# Side-chain swaps in an antibody Fv against cold shock-like protein CspB

The starting design is an antibody Fv modelled against the exposed β-strands and adjoining loops of cold shock-like protein CspB from Gammaproteobacteria.

Target sequence: METGTVKWFNNAKGFGFICPEGGGEDIFAHYSTIQMDGYRTLKAGQMVNFDVHQGPKGNHASLIVPLGLDVVLQEAIPQEHAALA

Starting design: VH: EVQLLESGGGLVQPGGSLRLSCAASGFTDSILIMSWVRQAPGKGLEWVSSILVIVGSTYYADSVKGRFTISRDNSKNTLYLQMNSLRAEDTAVYYCARESYNRYDGSFYFDVWGQGTTVTVSS VL: QAVLTQPASLSASPGASASLTCTLRSGISVDEKDIYWYQQKPGSPPQYLLRYKSDSDKQQGSGVPSRFSGSKDASANAGILLISGLQSEDEADYYCMIERIYKDVFGGGTKLTVL

Here is the predicted structure of the unmutated complex.
């Protein structure tokens, strides 16, 4: 389990990148691996814990756990997001 | 230089099937979204389908969901669009396109387009 | 109601400016969206022009002249593509696009004629 900061996350595309705390290359993050209820999203600058999984196209994050007070504040879901349900 | 070349278009009867291919070359970035965008004769652009290459996630326009399947052969760097249950309104030029991102904010735009392949659905 | 609405055609003289609008459907705020613009000339695939979200959050496409710029009219819920100093090669179809959740949506396009 590593710690990092979200570089960016495109909510419409459902993915982004994490900058690991220990350095190294940015780690790909897909919405399906984010551990939260409802619409799964991250914000730039948000801290996360995650595991790294080796995939055929490179390493990507798994078991992404948002950290801190930013978890509570990211629940503002625009009306268009409700259509996914 | 990144290049995309579509093939597999043609004339097909309603209810028929067709598979489009898009050969991709010259890629230097490992994180890509590949897409199909179509344009009916004299009409505007319509996004059809996308695939997120690294994890294989697929997305479809409501107009084609359940009938079309996007896929990719990683070993051949080739994108496919399997089109089933074709209708007259599917008649269009089909473009293969790549979406690239701004590394700082994650915005995406179609930066490379193929020349298109024509699909005609008529009885 | 269409997600994005563009006027079908627009005419302007060489050297003048053209203002192309892209109106978002009620329920989708233009303030929250990146507005992407594409140019398509006859017989060719589209080409990316620019993205506009705000004056501090925008991007010009590679090789796209600075006379192309984006803006928004919040009261009309619309994105705007401004083309100043019109040239004959600017005659083309212009499409706006937005990202929705796991979907891309294009406008119907505007045919710009340079007379």
């Amino acid at each position: 389990m590593e710690t990092g900061t979200v570089k960016w996350f495109n909510n419409a595309k459902g993915f982004g990148f994490i900058c690991p705390e220990g350095g190294g290359e940015d780690i790909f993050a897909h919405y399906s691996t984010i551990q939260m209820d409802g619409y799964r999203t991250l914000k730039a600058g948000q801290m996360v814990n995650f595991d790294v999984h080796q995939g055929p196209k490179g390493n990507h994050a798994s078991l992404i756990v948002p950290l801190g007070l930013d978890v509570v504040l990211q629940e503002a879901i625009p009306q268009e997001h409700a259509a996914l349900a | 230089e990144v290049q995309l070349l579509e093939s597999g278009g043609g004339l097909v009867q309603p209810g028929g099937s067709l598979r489009l291919s898009c050969a991709a070359s010259g890629f230097t970035d490992s994180i890509l979204i590949m897409s199909w965008v179509r344009q009916a004769p004299g009409k505007g652009l319509e996004w059809v389908s996308s695939i997120l290459v690294i994890v294989g996630s697929t997305y479809y326009a409501d107009s084609v969901k359940g009938r079309f399947t996007i896929s990719r052969d990683n070993s051949k760097n080739t994108l496919y669009l399997q089109m089933n249950s074709l209708r007259a309104e599917d008649t269009a030029v089909y473009y293969c396109a790549r979406e690239s991102y701004n590394r700082y904010d994650g915005s995406f735009y179609f930066d490379v387009w193929g020349q298109g392949t024509t699909v005609t659905v008529s009885s | 109601q269409a997600v994005l609405t563009q006027p079908a055609s627009l005419s302007a003289s060489p050297g003048a400016s053209a203002s192309l609008t892209c109106t978002l459907r009620s329920g989708i705020s233009v303030d929250e969206k990146d507005i992407y613009w594409y140019q398509q000339k006859p017989g060719s695939p589209p080409q990316y022009l620019l993205r506009y979200k705000s004056d501090s959050d925008k991007q010009q496409g590679s090789g796209v002249p600075s006379r192309f710029s984006g803006s928004k009219d919040a009261s009309a819920n619309a994105g705007i593509l401004l083309i100043s100093g019109l040239q004959s090669e600017d005659e083309a179809d212009y499409y706006c696009m937005i990202e929705r959740i796991y979907k891309d949506v294009f406008g119907g396009g505007t045919k710009l004629t340079v007379l």

Binder residues carry H: (heavy chain) or L: (light chain), target residues have no prefix, and numbering is sequential along each chain. All structures and outcomes here are computed, not measured.

The heavy chain covers the target's aromatic strand residues. H:L52, H:I54 and H:V55 gather around F28, H:I33 lies against F15, H:Y101 meets W8 and F17, and H:F108 spans W8 and F15. In a neighboring loop, K13 forms salt bridges with H:E99, L:E99 and L:D104, while A12 pairs backbone to backbone with L:Y102. Each design is made from the baseline, the best design so far.

## Design 1: H:I31P, H:I54Y, H:N102A, H:Y104G

The binder with these swaps is predicted to roughly match the baseline, which stays. H:Y54 keeps isoleucine's contacts with F28 and K57, and its ring also reaches F17 and G58. However, H:L52 leaves F28 and H:R103 loses a backbone hydrogen bond to W8, so gains and losses may cancel. The other swapped positions have little or no contact.

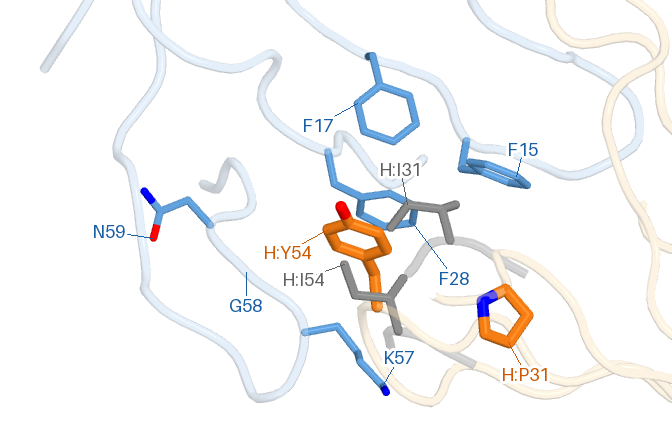
H:I54Y and H:I31P with F15, F17, F28 and K57, showing old side chains in gray, new ones in orange and target residues in blue. In every panel, a dashed line is a polar contact in that particular model; the text counts only contacts that most of the models share.

## Design 2: H:I54M, H:Y101N, H:S107G, L:E32D

Compared with the baseline, this binder shows a gain in predicted affinity. Flexible H:M54 rests on F28 and K57 as isoleucine did, while the smaller H:N101 keeps W8 but gives up F17. H:G107 still only grazes N10, and L:D32 stays off the target. L:E99 gains a hydrogen bond to N10, which may help, but the contacts do not clearly explain the improvement. All four swaps carry forward.

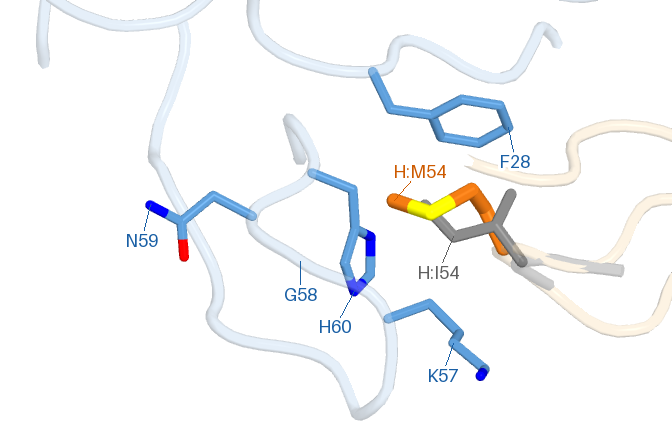
H:I54M with F28, K57 and H60.

## Design 3: H:I33Y, H:M54T

In the screen, this pair is predicted to weaken binding greatly, and it is dropped. The variant cannot be placed reliably, so its contacts are unknown. In the baseline, H:I33 sits against K13 and F15, and H:M54 against F28 and K57. Tyrosine may crowd the first site, and short, polar threonine may cover the second poorly.

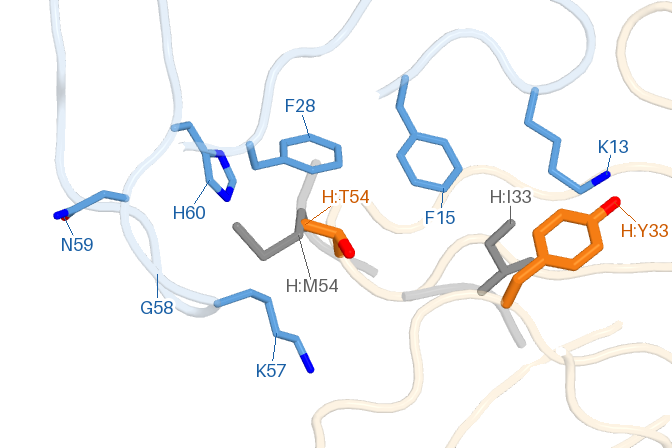
H:M54T and H:I33Y with K13, F15, F28 and K57.

## Design 4: L:K33R, L:I101Y

These light-chain swaps weaken modelled binding. L:R33 keeps the positive charge but loses lysine's salt bridge to E80. L:I101 had lain against E80, H81 and L84, whereas tyrosine meets P78 instead. A looser hold on the target's C-terminal stretch may be the cost, and neither swap is kept.

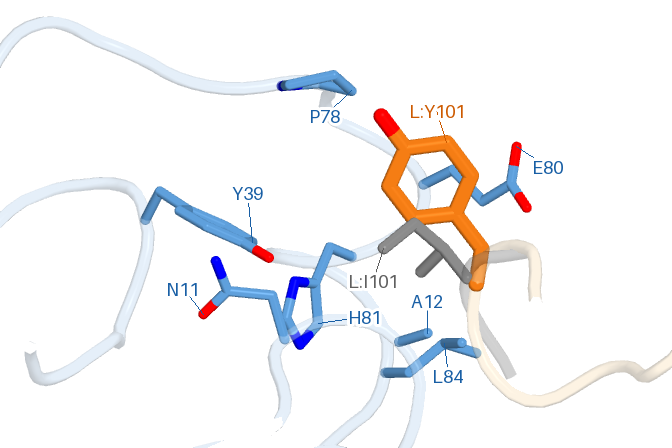
L:I101Y with Y39, P78, E80, H81 and L84.

## Design 5: H:G106L, L:E99Y

The binder with this pair is predicted to underperform the baseline. H:L106 loses glycine's backbone hydrogen bond to N10. L:Y99 leans on A12 and K13, but gives up glutamate's salt bridge to K13 and hydrogen bond to N10. Packing appears to be a poor substitute for these polar links, and the baseline stands.

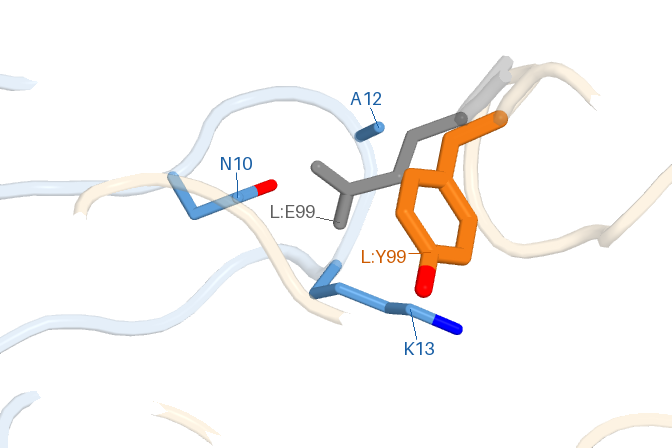
L:E99Y with N10, A12 and K13.

## Design 6: L:R100I, L:Y102W

Relative to the baseline, this binder shows essentially no change in predicted affinity. L:I100 settles against E80 and L84, where arginine only brushed the target. L:W102 preserves the backbone bond to A12 and the contact with Y31, but sheds packing against A12, K13 and L84. The trade seems even, and neither swap is adopted.

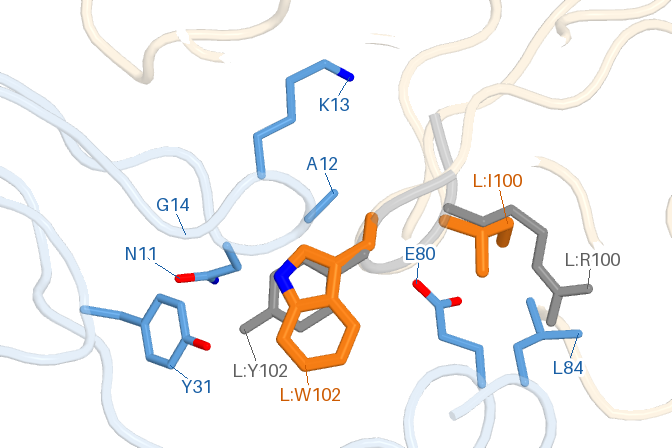
L:Y102W and L:R100I with A12, K13, Y31, E80 and L84.

## Design 7: H:L32V, L:Y102F

The screen predicts weaker binding for these conservative swaps. H:L32 reaches F15 and F17 in the baseline, while the shorter valine makes no lasting contact. L:F102 lacks the hydroxyl and loses packing against A12, though it keeps the backbone bond and its other partners. Uncovering the target's phenylalanines is a plausible cause, but the effects cannot be separated. Both swaps are discarded.

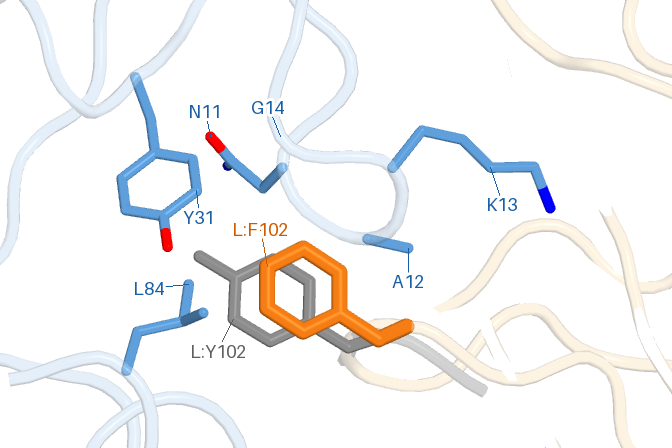
L:Y102F with A12, K13, Y31 and L84.

## Design 8: H:R103L, H:G106L, L:R100K, L:I101A

These swaps in CDR-H3 and CDR-L3 sharply weaken modelled binding and are set aside. No dependable pose emerges. Both arginines were marginal contacts, whereas H:G106 bonded to N10 and L:I101 touched E80, H81 and L84. Leucine may again disrupt the N10 bond, and alanine may be too short to replace isoleucine.

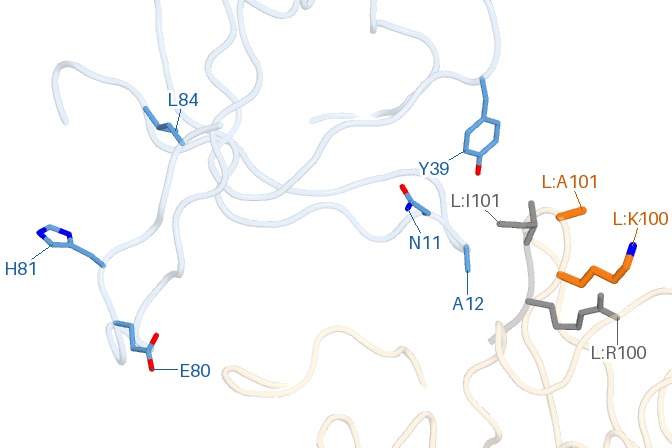
L:I101A and L:R100K with A12, E80, H81 and L84.

## Design 9: H:L52I, H:G106S

The binder with these swaps is predicted to outbind the baseline. H:I52, branched closer to the backbone, touches both F15 and F28, where the baseline's leucine reaches only F15. H:S106 retains the backbone hydrogen bond to N10 and adds packing against W8 and N10. Either may make the fit snugger, and both enter the baseline.

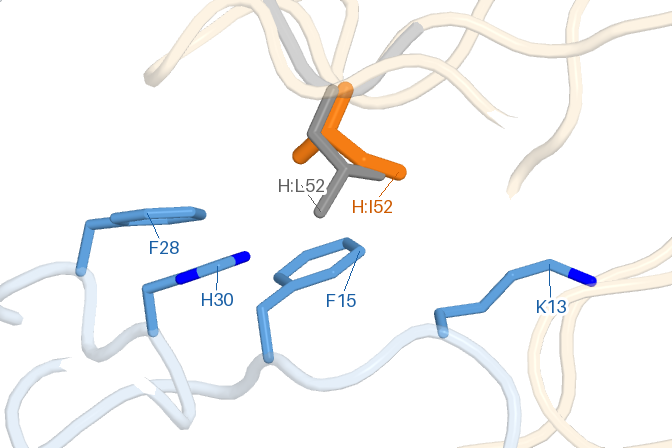
H:L52I with K13, F15, F28 and H30.

## Design 10: H:I33T, H:D105G, H:S106G, L:Y102L

Against the new baseline, this binder shows a loss of predicted affinity. H:T33 keeps K13 but loses F15, and H:G106 keeps its backbone bond without serine's packing. L:L102 holds A12 and Y31 but releases K13, while H:G105 stays peripheral. Thinner packing at several sites probably adds up, and nothing carries forward.

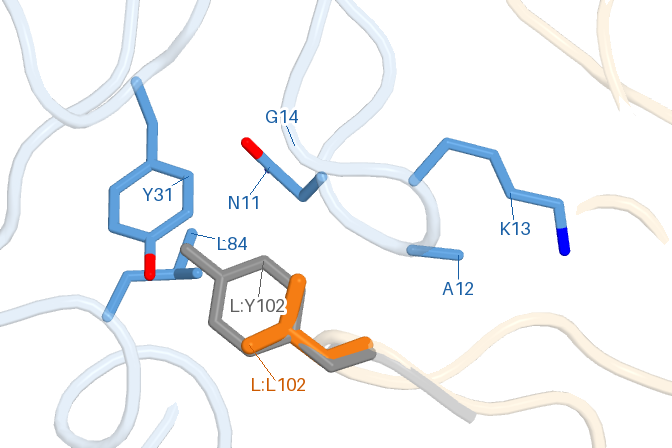
L:Y102L with A12, K13 and Y31, the old binder overlaid on the new pose.

## Design 11: H:I33S, H:S106G

In the screen, this pair is predicted to weaken binding. H:S33 loses F15 and only skims K13, and H:G106 again forfeits packing against W8 and N10. The salt bridge from L:E99 to K13 also disappears. The smaller residues seem to leave the aromatic face underfilled, so the baseline is unchanged.

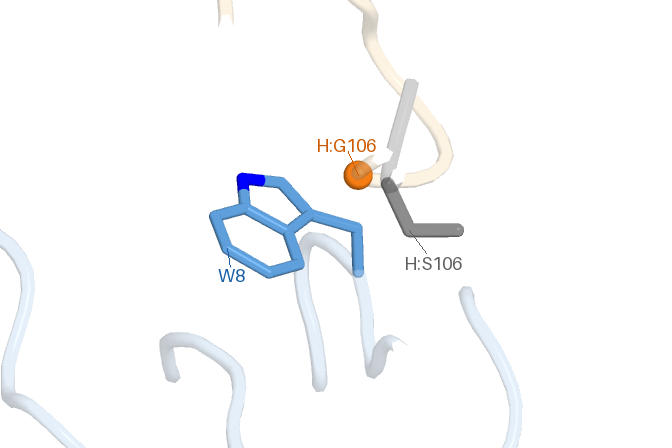
H:S106G with W8, the old binder overlaid on the new pose.

## Design 12: H:I33T, H:I52D, H:N101W, H:S106M

These heavy-chain swaps greatly weaken modelled binding and are not kept. The pose is too uncertain to read. Aspartate would put a charge where H:I52 meets F15 and F28, and threonine would offer F15 less nonpolar surface. Tryptophan and methionine might crowd W8. Any of these could contribute.

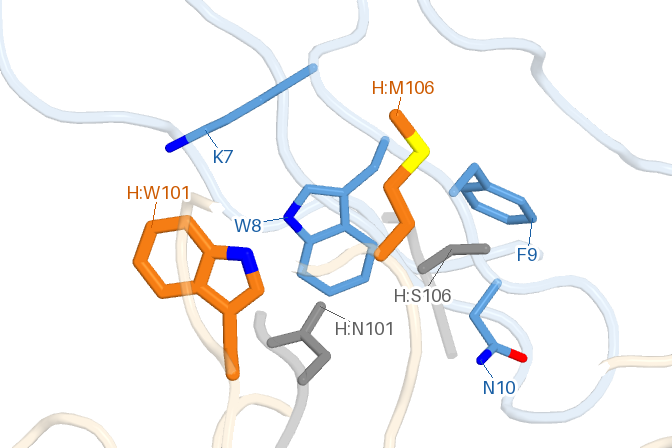
H:S106M and H:N101W with W8 and N10, the variant overlaid on the earlier design's pose.

## Design 13: H:R103K, H:S106D

The binder with this pair is expected to bind about as well as the baseline, which stays. H:D106 reproduces serine's packing against W8 and N10 and its backbone bond to N10. H:K103, like arginine, only brushes K7 and W8. The preserved contacts probably explain the even result.

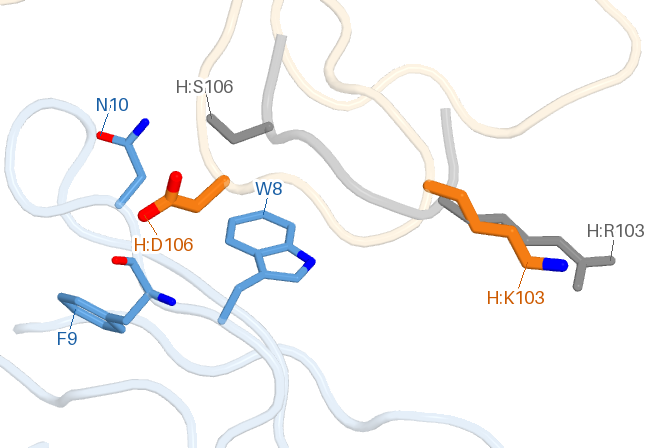
H:S106D and H:R103K with W8, F9 and N10.

## Design 14: H:L32I, H:V53A, H:S106N, L:Y102M

Compared with the baseline, this binder shows lower predicted affinity. H:I32 loses F15 and F17, as valine did, suggesting that leucine's shape matters. H:N106 loses W8 and N10 despite being close to aspartate in size. H:A53 remains marginal, and L:M102 keeps tyrosine's contacts while adding L84. The heavy-chain losses are the likelier cause, and all four swaps are dropped.

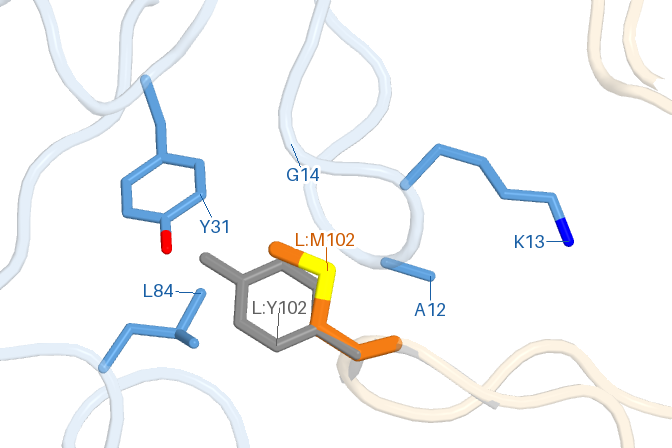
L:Y102M with A12, K13, Y31 and L84, the old binder overlaid on the new pose.

## Design 15: H:V55N, H:N101K

The screen predicts stronger binding for this pair, and both swaps are kept. H:N55 lies against F28 and H30 as valine did, and H:K101 takes over asparagine's contact with W8. Lysine's long, cationic side chain may suit the indole ring, though the unchanged partners leave the cause open. Nearby, H:M54 gains F17 and H:Y59 gains a hydrogen bond to H30, while H:L32 leaves F15.

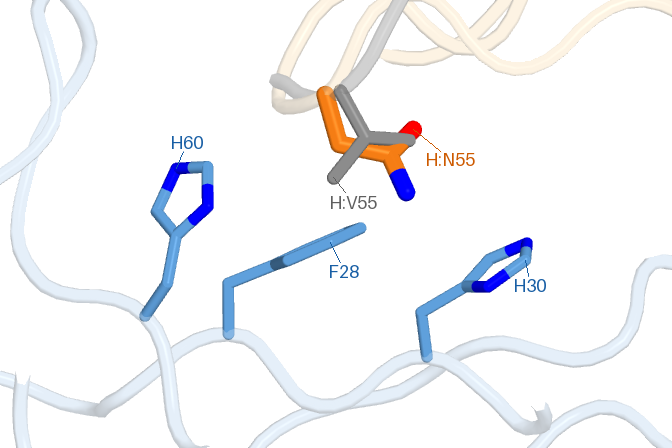
H:V55N with F28, H30 and H60.

## The resulting Fv

Design 15 is the best overall: VH: EVQLLESGGGLVQPGGSLRLSCAASGFTDSILIMSWVRQAPGKGLEWVSSIIVMNGSTYYADSVKGRFTISRDNSKNTLYLQMNSLRAEDTAVYYCARESKNRYDSGFYFDVWGQGTTVTVSS VL: QAVLTQPASLSASPGASASLTCTLRSGISVDDKDIYWYQQKPGSPPQYLLRYKSDSDKQQGSGVPSRFSGSKDASANAGILLISGLQSEDEADYYCMIERIYKDVFGGGTKLTVL

It differs from the start by H:L52I, H:I54M, H:V55N, H:Y101K, H:G106S, H:S107G and L:E32D. Its predicted binding is far better than the starting design's, with moderate confidence in the modelled interface.

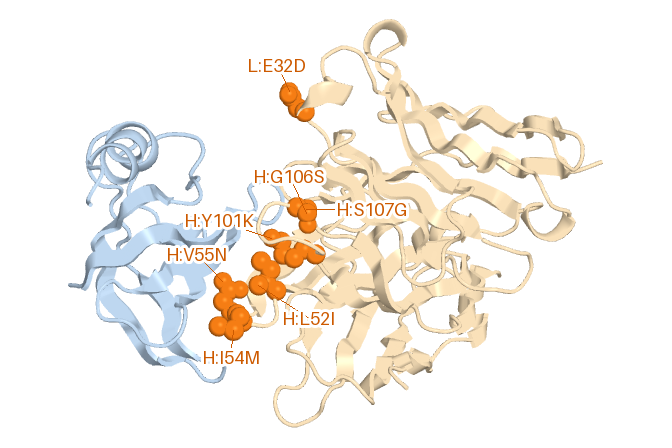
The whole final complex, with the target pale blue, the binder pale orange and side chains that differ from the start as orange spheres.

## What CspB wants from a binder

Every design combines swaps, so preferences at single positions are inferences. The predictions favor nonpolar cover for F15, F17 and F28, supplied by H:L32, H:I33, H:I52, H:M54 and H:F108. Polar residues suit the edge at H30, where H:N55 sits and H:S57 and H:Y59 form hydrogen bonds.

Around K13, they favor keeping the acidic H:E99, L:E99 and L:D104. Next to these, L:I101 meets Y39, and L:Y102 bonds to the A12 backbone and rests on Y31, with tryptophan apparently tolerated in its place.

Beside W8, they favor H:K101 and H:S106, with aspartate a comparable alternative to the serine. The serine's role is less certain, since its earlier contacts with W8 and N10 are not among the final model's main ones.

The predictions argue against β-branched replacements for H:L32, small polar residues or tyrosine for H:I33, a charge at H:I52, and leucine, methionine or asparagine for H:S106. Designs that replace L:E99 or L:I101 also fare worse.